A binder for this site on a HesB/YadR/YfhF-family protein from an Actinomycetes bacterium faces a mixed chemical problem. Aliphatic and aromatic side chains lie among acids and bases, so covering the nonpolar surface also means accommodating the charges beside it.

Target sequence: MIELTEWAREIVTKSQAAAARFNPSARIRLARVGGEVRAELTDQPSAEDQVVPVGSVELYVESGLEGLLDVEEPHDRLVLRPLGSAPNARGH

Starting binder, an 87-residue minibinder: ERISLMDFFRLLIDAAFRFKSPGLSPELIARFERRLQRLYRKYERIFREGRRRRMSREEFLRIMERMFEELARVFEEFEREARRERQ

Predicted complex (target, then binder):
Amino acid sequence: MIELTEWAREIVTKSQAAAARFNPSARIRLARVGGEVRAELTDQPSAEDQVVPVGSVELYVESGLEGLLDVEEPHDRLVLRPLGSAPNARGH
Amino acid sequence: ERISLMDFFRLLIDAAFRFKSPGLSPELIARFERRLQRLYRKYERIFREGRRRRMSREEFLRIMERMFEELARVFEEFEREARRERQ
């Protein structure tokens, strides 16, 4: 139940590549902490995690999260919005 | 409330030190912490300024890649120093 905009796919892909350089087993995991969605790095994702293919990599997402992963304007934050939301207009 | 690239940058730093710090001298750790703090402040400013001027998607990706490459070089150097110290 997680969708990504094209912009968010690029961010996740590049961030995963960076994480793998420090630890090849590291994975990006999204989870709700204290009422908000946060990223973490883990080499032991939960068996219940959703596995979301993003090109050649996989994003791990806590069970029960859903929505559209997008980039908040301007450009430097990932946000999780309701499914069916329109993607942000790209500035250029 | 949101996942920023600078939050993710901090996660990478913390993870790398968690994996590599046991048994290393406080002086080595402090030196690399200072280098990483300067790098963090550099990119925090760059992204803040780029956000205000609405930098293009392509520029953002180039800067992001540069940030991660600089970070990787600092950690590669840290790894080399750590190996030397532990021998």
């Amino acid at each position: 139940m997680i969708e990504l905009t094209e912009w968010a796919r690029e961010i996740v892909t590049k961030s995963q590549a960076a994480a793998a350089r420090f630890n090849p087993s590291a994975r990006i995991r999204l989870a709700r902490v204290g009422g908000e969605v946060r990223a973490e790095l883990t080499d032991q994702p939960s068996a219940e995690d959703q596995v979301v293919p993003v090109g050649s990599v996989e994003l791990y997402v806590e069970s029960g999260l859903e929505g559209l992963l997008d980039v908040e304007e301007p450009h430097d934050r990932l946000v999780l919005r309701p499914l069916g939301s329109a993607p942000n207009a790209r500035g250029h | 409330e949101r996942i920023s690239l600078m939050d993710f940058f901090r996660l990478l730093i913390d993870a790398a030190f968690r994996f590599k710090s046991p048994g290393l001298s406080p002086e080595l750790i402090a030196r690399f912490e200072r280098r990483l703090q300067r790098l963090y402040r550099k990119y925090e400013r760059i992204f803040r300024e780029g956000r205000r001027r609405r930098m293009s998607r392509e520029e953002f990706l180039r800067i992001m890649e540069r940030m991660f490459e600089e970070l990787a070089r600092v950690f590669e150097e840290f790894e080399r120093e750590a190996r030397r110290e532990r021998q």

The binder begins with helices 1 and 3 against the target and the end of helix 2 beside the target's Pro74 and Asp76. All structures and outcomes here are computed, and none has been checked by experiment. Each design is built on, and compared with, the best design so far.

## Design 1: position 65

E65D is predicted to stabilize the complex. On binder helix 3, Glu65 and the shorter Asp65 both rest against the target's Lys14 and form a salt bridge with it. Some packing is lost elsewhere, so the contacts offer no clear reason for the gain. Asp65 is carried forward.

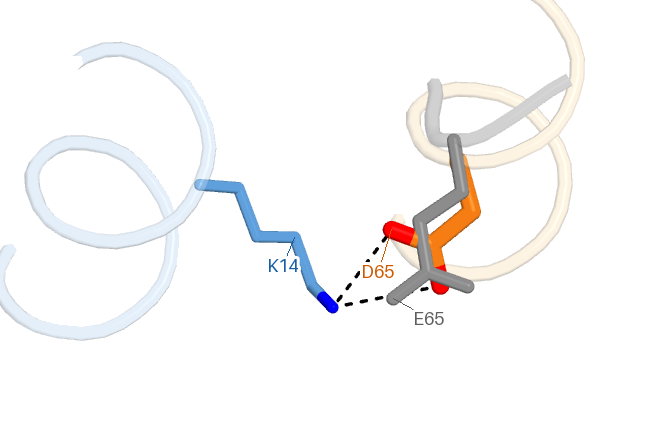
E65D beside the target's Lys14, with the old side chain in gray, the new one in orange and target residues in blue. Dashes in these pictures mark polar contacts in a single prediction; a bond that most other predictions lack is treated as absent in the text.

## Design 2: position 68

With F68Y, predicted affinity rises. Phe68, on binder helix 3, lies against the target's Ser15 and Ala18. Tyrosine keeps that packing, extends it to Lys14 and hydrogen-bonds to Ser15. The likely advantage is a hydroxyl that finds a polar partner while the ring goes on covering the helix. Tyr68 is kept.

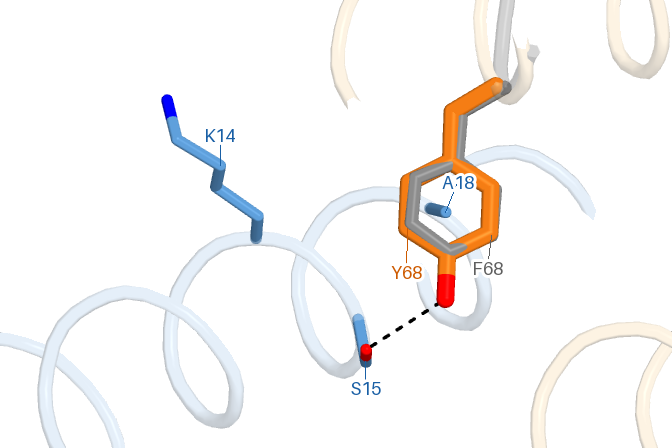
F68Y with the target's Lys14, Ser15 and Ala18.

## Design 3: position 57

R57D is predicted to be strongly deleterious. Arg57, on binder helix 3, leans on the target's Trp7 and hydrogen-bonds to the backbone of Gly91. Aspartate still touches Trp7 but bonds to His75 instead, and the binder's Asp65 and Tyr68 stop packing against the target's Lys14. A short acid may be poorly suited to a spot near the target's Glu6 and Glu10. Arg57 stays.

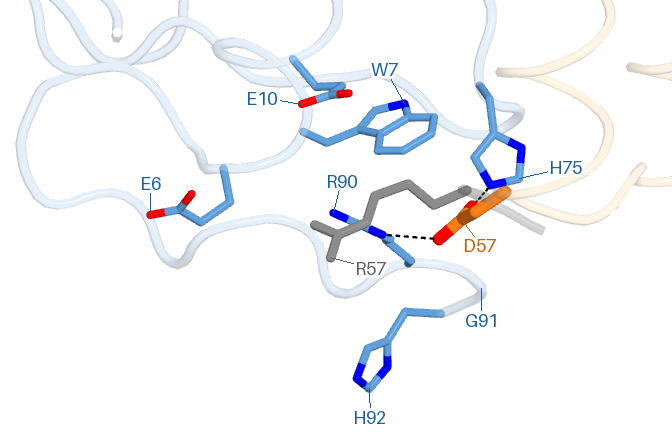
R57D among the target's Glu6, Trp7, Glu10, His75 and Gly91.

## Design 4: position 8

F8V is predicted to impair binding. From binder helix 1, Phe8 reaches the target's Ser15, Ile28, Ala39 and Leu78, a mostly nonpolar patch spanning a helix and strands. Valine only grazes Ser15 and Ile28. It is hydrophobic but probably too short to fill the space, and the edit is dropped.

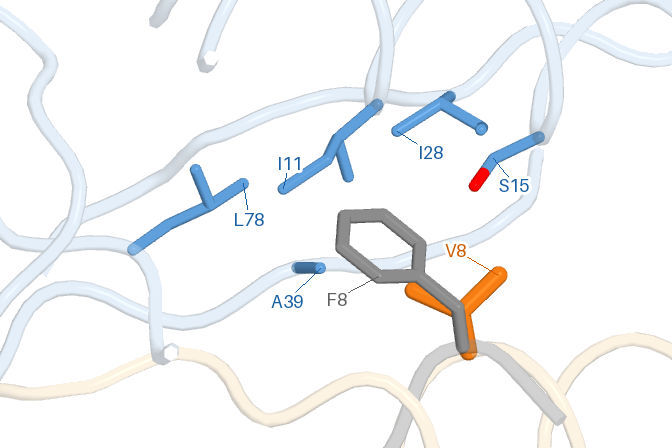
F8V with the target's Ile11, Ser15, Ile28, Ala39 and Leu78.

## Design 5: position 68

Under Y68W, the modelled interface deteriorates sharply. Tryptophan keeps only the contact with the target's Ala18, giving up tyrosine's packing on Lys14 and Ser15 and its hydrogen bond. The binder's Leu12 also loses Ala18. The wider ring seems to fit poorly where phenylalanine and tyrosine both lie against the helix. Tyr68 remains.

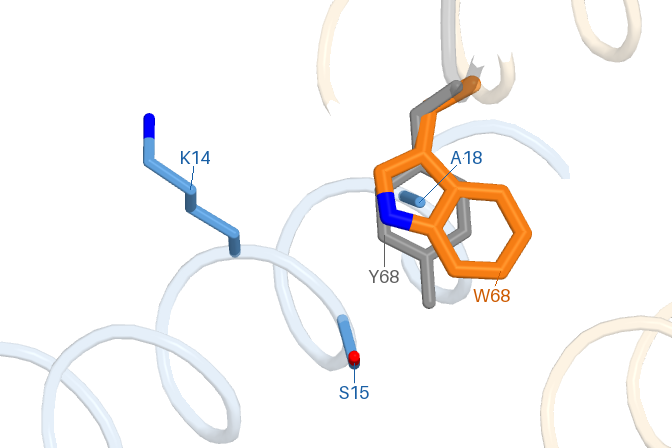
Y68W with the target's Lys14, Ser15 and Ala18.

## Design 6: positions 15, 19, 54 and 73

A15L + F19E + R54G + R73Q is predicted to be neutral. On binder helix 1, Leu15 packs against the target's Ala19, Phe22, Asn23 and Leu41, where alanine makes only glancing contact, and Glu19 settles against Asn23. However, Gly54 gives up a loop salt bridge to the target's Glu73, and the binder's Phe8 trades Ala39 and Leu78 for Leu41. Binder position 73 has no lasting contact either way. Gains and losses may cancel, and the set is not retained.

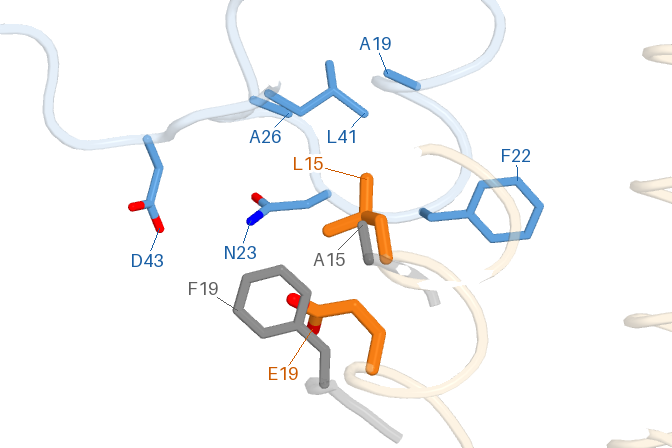
A15L and F19E near the target's Ala19, Phe22, Asn23 and Leu41.

## Design 7: positions 20, 60, 64 and 65

K20F + F60Y + M64N + D65Y is predicted to destabilize the complex severely. Beforehand, binder Phe60 covers the target's Trp7, Ile11, His75 and Asp76, Met64 lies on Ile11 and Lys14, Asp65 pairs with Lys14, and Lys20 brushes Phe22. Afterwards the binder cannot be placed reliably, so there are no new contacts to read. Losing both nonpolar packing and a salt bridge on helix 3 is a plausible cause, but no single edit can be blamed. All are discarded.

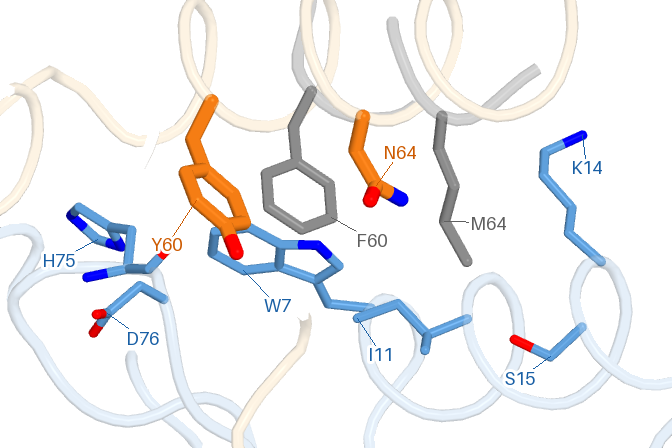
F60Y and M64N with the target's Trp7, Ile11, Lys14, His75 and Asp76.

## Design 8: position 1

E1S leaves predicted affinity essentially unchanged. At the binder's N-terminus, Glu1 rests on the target's Val37, while serine skims Val37 and nearby residues. This end of the chain appears to contribute little, and Glu1 stays.

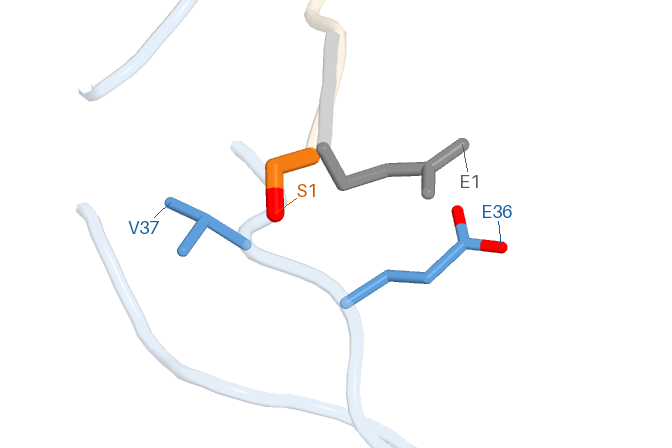
E1S beside the target's Glu36 and Val37.

## Design 9: position 11

With L11A, predicted affinity falls. Leu11, on binder helix 1, packs against the target strand at Ala39 and Glu40, whereas alanine makes no sustained contact. The binder's Leu5 gains packing on the target's Ile11, Asp76 and Leu78, but this apparently cannot make up for the uncovered strand. Leu11 is retained.

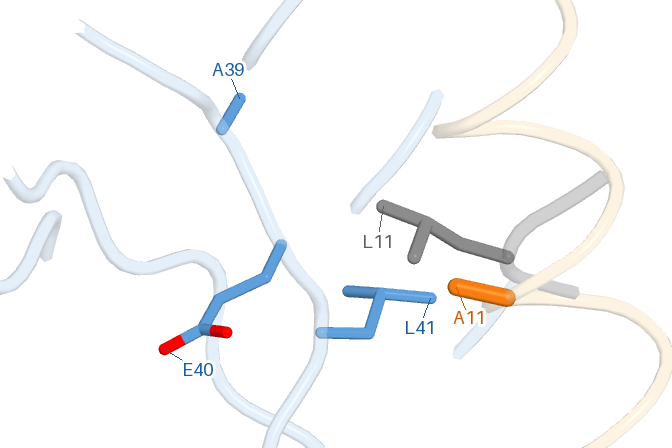
L11A with the target's Ala39, Glu40 and Leu41.

## Design 10: position 8

F8Q is predicted to impair binding greatly. Glutamine makes only light contact with the target's Ser15, Ala39 and Leu78 and misses Ile28. Nearby, binder Leu11 and Leu12 lose the target's Glu40 and Ala18, respectively. Together with valine, this suggests that the site needs both reach and nonpolar character, since an amide is costly to bury without a partner. Phe8 stays.

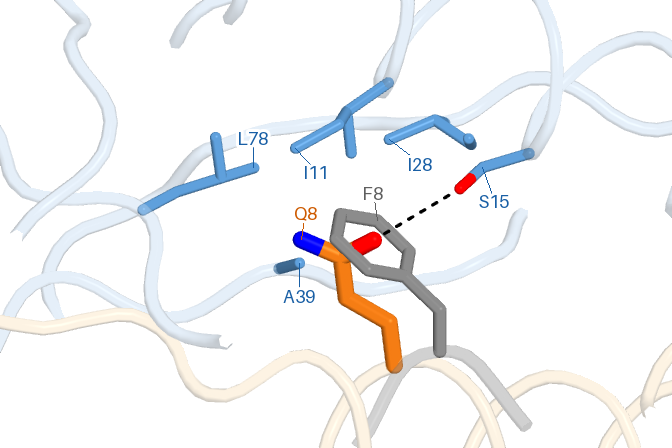
F8Q with the target's Ile11, Ser15, Ile28, Ala39 and Leu78.

## Design 11: position 5

L5Q is predicted to be beneficial. Leu5, early in binder helix 1, makes a backbone hydrogen bond with the target's Asp76, which Gln5 scarcely touches. Binder Ser4 and Arg57 gain packing on the target's Arg77 and Gly91, respectively, while Arg51 loses its salt bridge to Asp76. These mixed changes do not account for the outcome. Gln5 is carried forward.

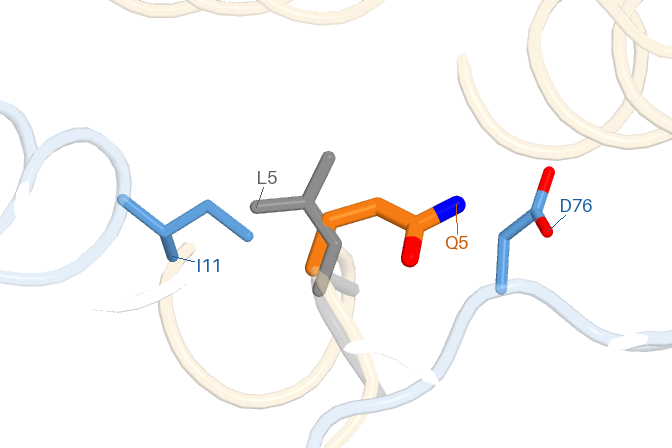
L5Q near the target's Ile11 and Asp76.

## Design 12: positions 4, 20, 29 and 51

With S4V + K20L + I29A + R51Y, the modelled interface improves. On binder helix 2, Tyr51 keeps arginine's packing on the target's His75 and Asp76 and adds Pro74. Val4 lies on the target's Glu36 and Val37, where serine lay on Arg77. Neither Leu20 nor Ala29 holds a contact. A ring against proline and valine against valine could both help, but their shares cannot be separated. The whole set is kept.

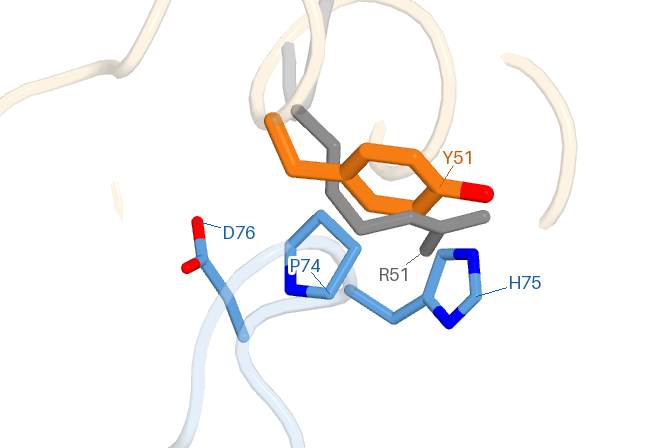
R51Y with the target's Pro74, His75 and Asp76.

## Design 13: positions 8, 12 and 71

F8M + L12V + L71F makes no appreciable difference to predicted affinity. Binder Met8 preserves phenylalanine's contacts with the target's Ile11, Ser15, Ile28 and Leu78, though not Val12 or Ala39, consistent with a need for a long nonpolar side chain. Binder Val12 touches Ser15 in place of leucine's Ala18, Ala19 and Leu41. Phe71, like Leu71, packs on the target's Phe22. The combination is set aside.

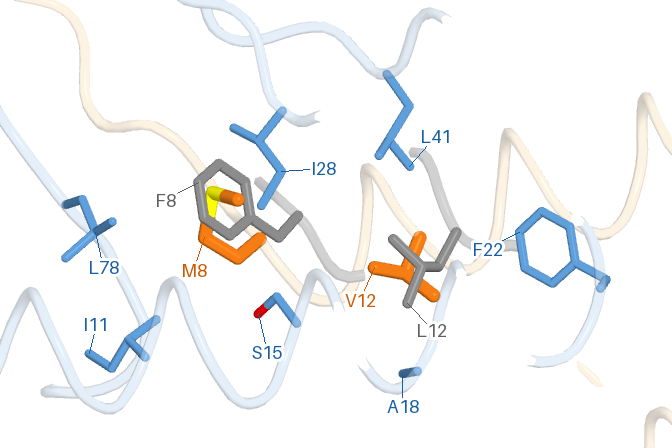
F8M and L12V with the target's Ile11, Ser15, Ala18, Ile28, Leu41 and Leu78.

## Design 14: position 51

Y51I is predicted to be neutral. Isoleucine still packs on the target's His75 and Asp76 but loses Pro74. The aromatic ring and its proline contact therefore look dispensable in this background. With nothing gained, Tyr51 stays.

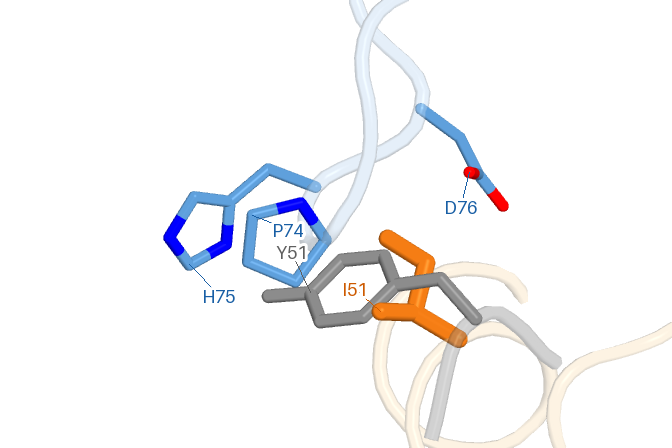
Y51I with the target's Pro74, His75 and Asp76.

## Design 15: position 12

L12V on its own is predicted to destabilize the complex. Leucine reaches from binder helix 1 to the target's Ala18, Ala19 and Leu41, but valine meets only Ser15 and Ala18. The shorter branch probably leaves this nonpolar patch underfilled, a cost that the accompanying edits in design 13 may have offset. Leu12 is retained.

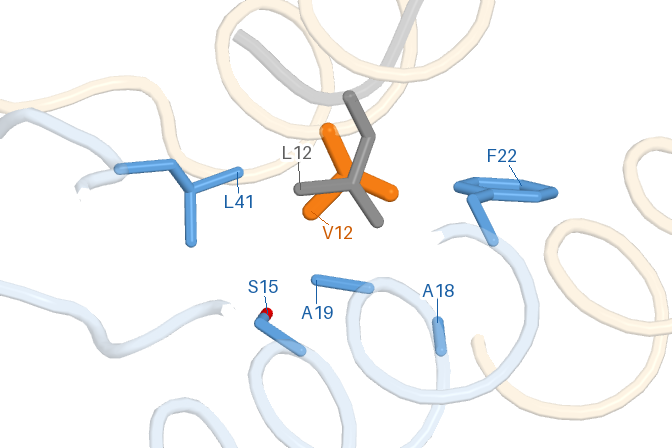
L12V with the target's Ser15, Ala18, Ala19, Phe22 and Leu41.

## Design 16: positions 15 and 60

A15L + F60K is predicted to improve binding. Leu15 packs on the target's Phe22, Asn23 and Leu41, where alanine just brushes Leu41. Lys60 loses phenylalanine's contact with Ile11 but keeps Trp7 and Asp76, and it forms salt bridges with the target's Glu73 and Asp76. Lysine plausibly suits this spot because its carbon chain can pack while its charge meets the acids. The binder also shifts, bringing its Val4 onto the target's Ile11, so neither edit can be credited alone. Both are carried forward.

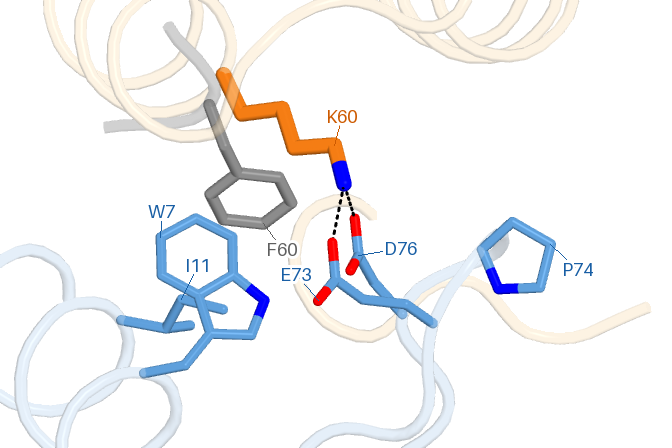
F60K with the target's Trp7, Ile11, Glu73, Pro74 and Asp76.

## Design 17: positions 3, 19 and 75

For I3N + F19E + F75G, predicted affinity rises. Binder Phe19 packs on the target's Asn23, and Glu19 adds a hydrogen bond to it along with contact to Phe22. Gly75 surrenders helix 3 packing on Phe22, while the binder's Leu20 now reaches that ring. Asn3, like Ile3, only skims the target's His75 and Asp76. The hydrogen bond may help, but it is not isolated, and Glu19 also appears in the neutral design 6. All three edits are kept.

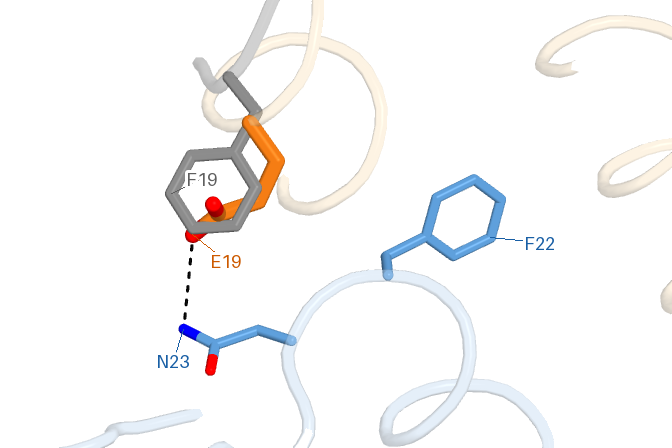
F19E with the target's Phe22 and Asn23.

## The overall best design

Design 17 is the best overall, with a confidently modelled interface and a predicted affinity far above that of the start. It carries I3N + S4V + L5Q + A15L + F19E + K20L + I29A + R51Y + F60K + D65 from E65D, along with F68Y + F75G.

Final sequence: ERNVQMDFFRLLIDLAFRELSPGLSPELAARFERRLQRLYRKYERIFREGYRRRMSREEKLRIMDRMYEELARVGEEFEREARRERQ

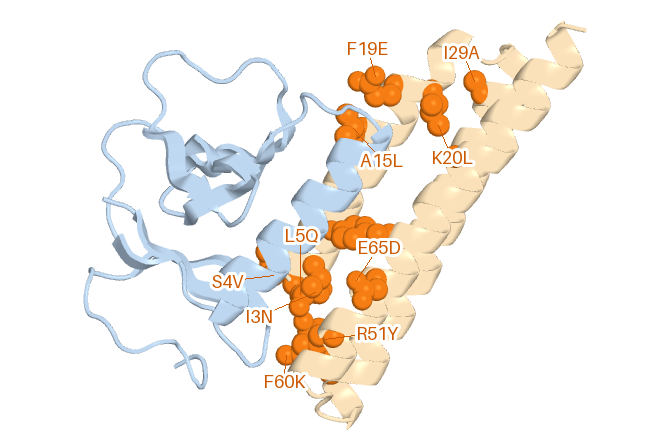
The final complex, with the target in pale blue, the binder in pale orange and side chains that differ from the start as orange spheres.

## What this target wants

The predictions favor a nonpolar face on binder helix 1. Position 8 needs a long hydrophobic side chain for the target's Ile11, Ser15, Ile28 and Ala39, with phenylalanine best supported and methionine tolerated in combination. Leucine at 11 covers the strand around Ala39, and leucine at 12 covers Ala18 and Ala19. Binder Leu12, Leu15, Ala16, Leu20 and Leu71 gather around the target's Phe22.

On helix 3, they favor tyrosine at 68 to pack and hydrogen-bond at the target's Ser15, aspartate at 65 for Lys14, and arginine at 57 beside Trp7. Binder Leu61 and Met64 pack along the same target helix, though neither is tested alone. The target's Asp76 ends up with polar partners in binder Gln5, Tyr51 and Lys60, and its Asn23 with Glu19, but of these only Gln5 has support from a single edit.

The predictions argue against small or polar side chains at binder position 8, shortening 11 or 12, tryptophan at 68, an acid at 57, and the combined replacement of 20, 60, 64 and 65 in design 7.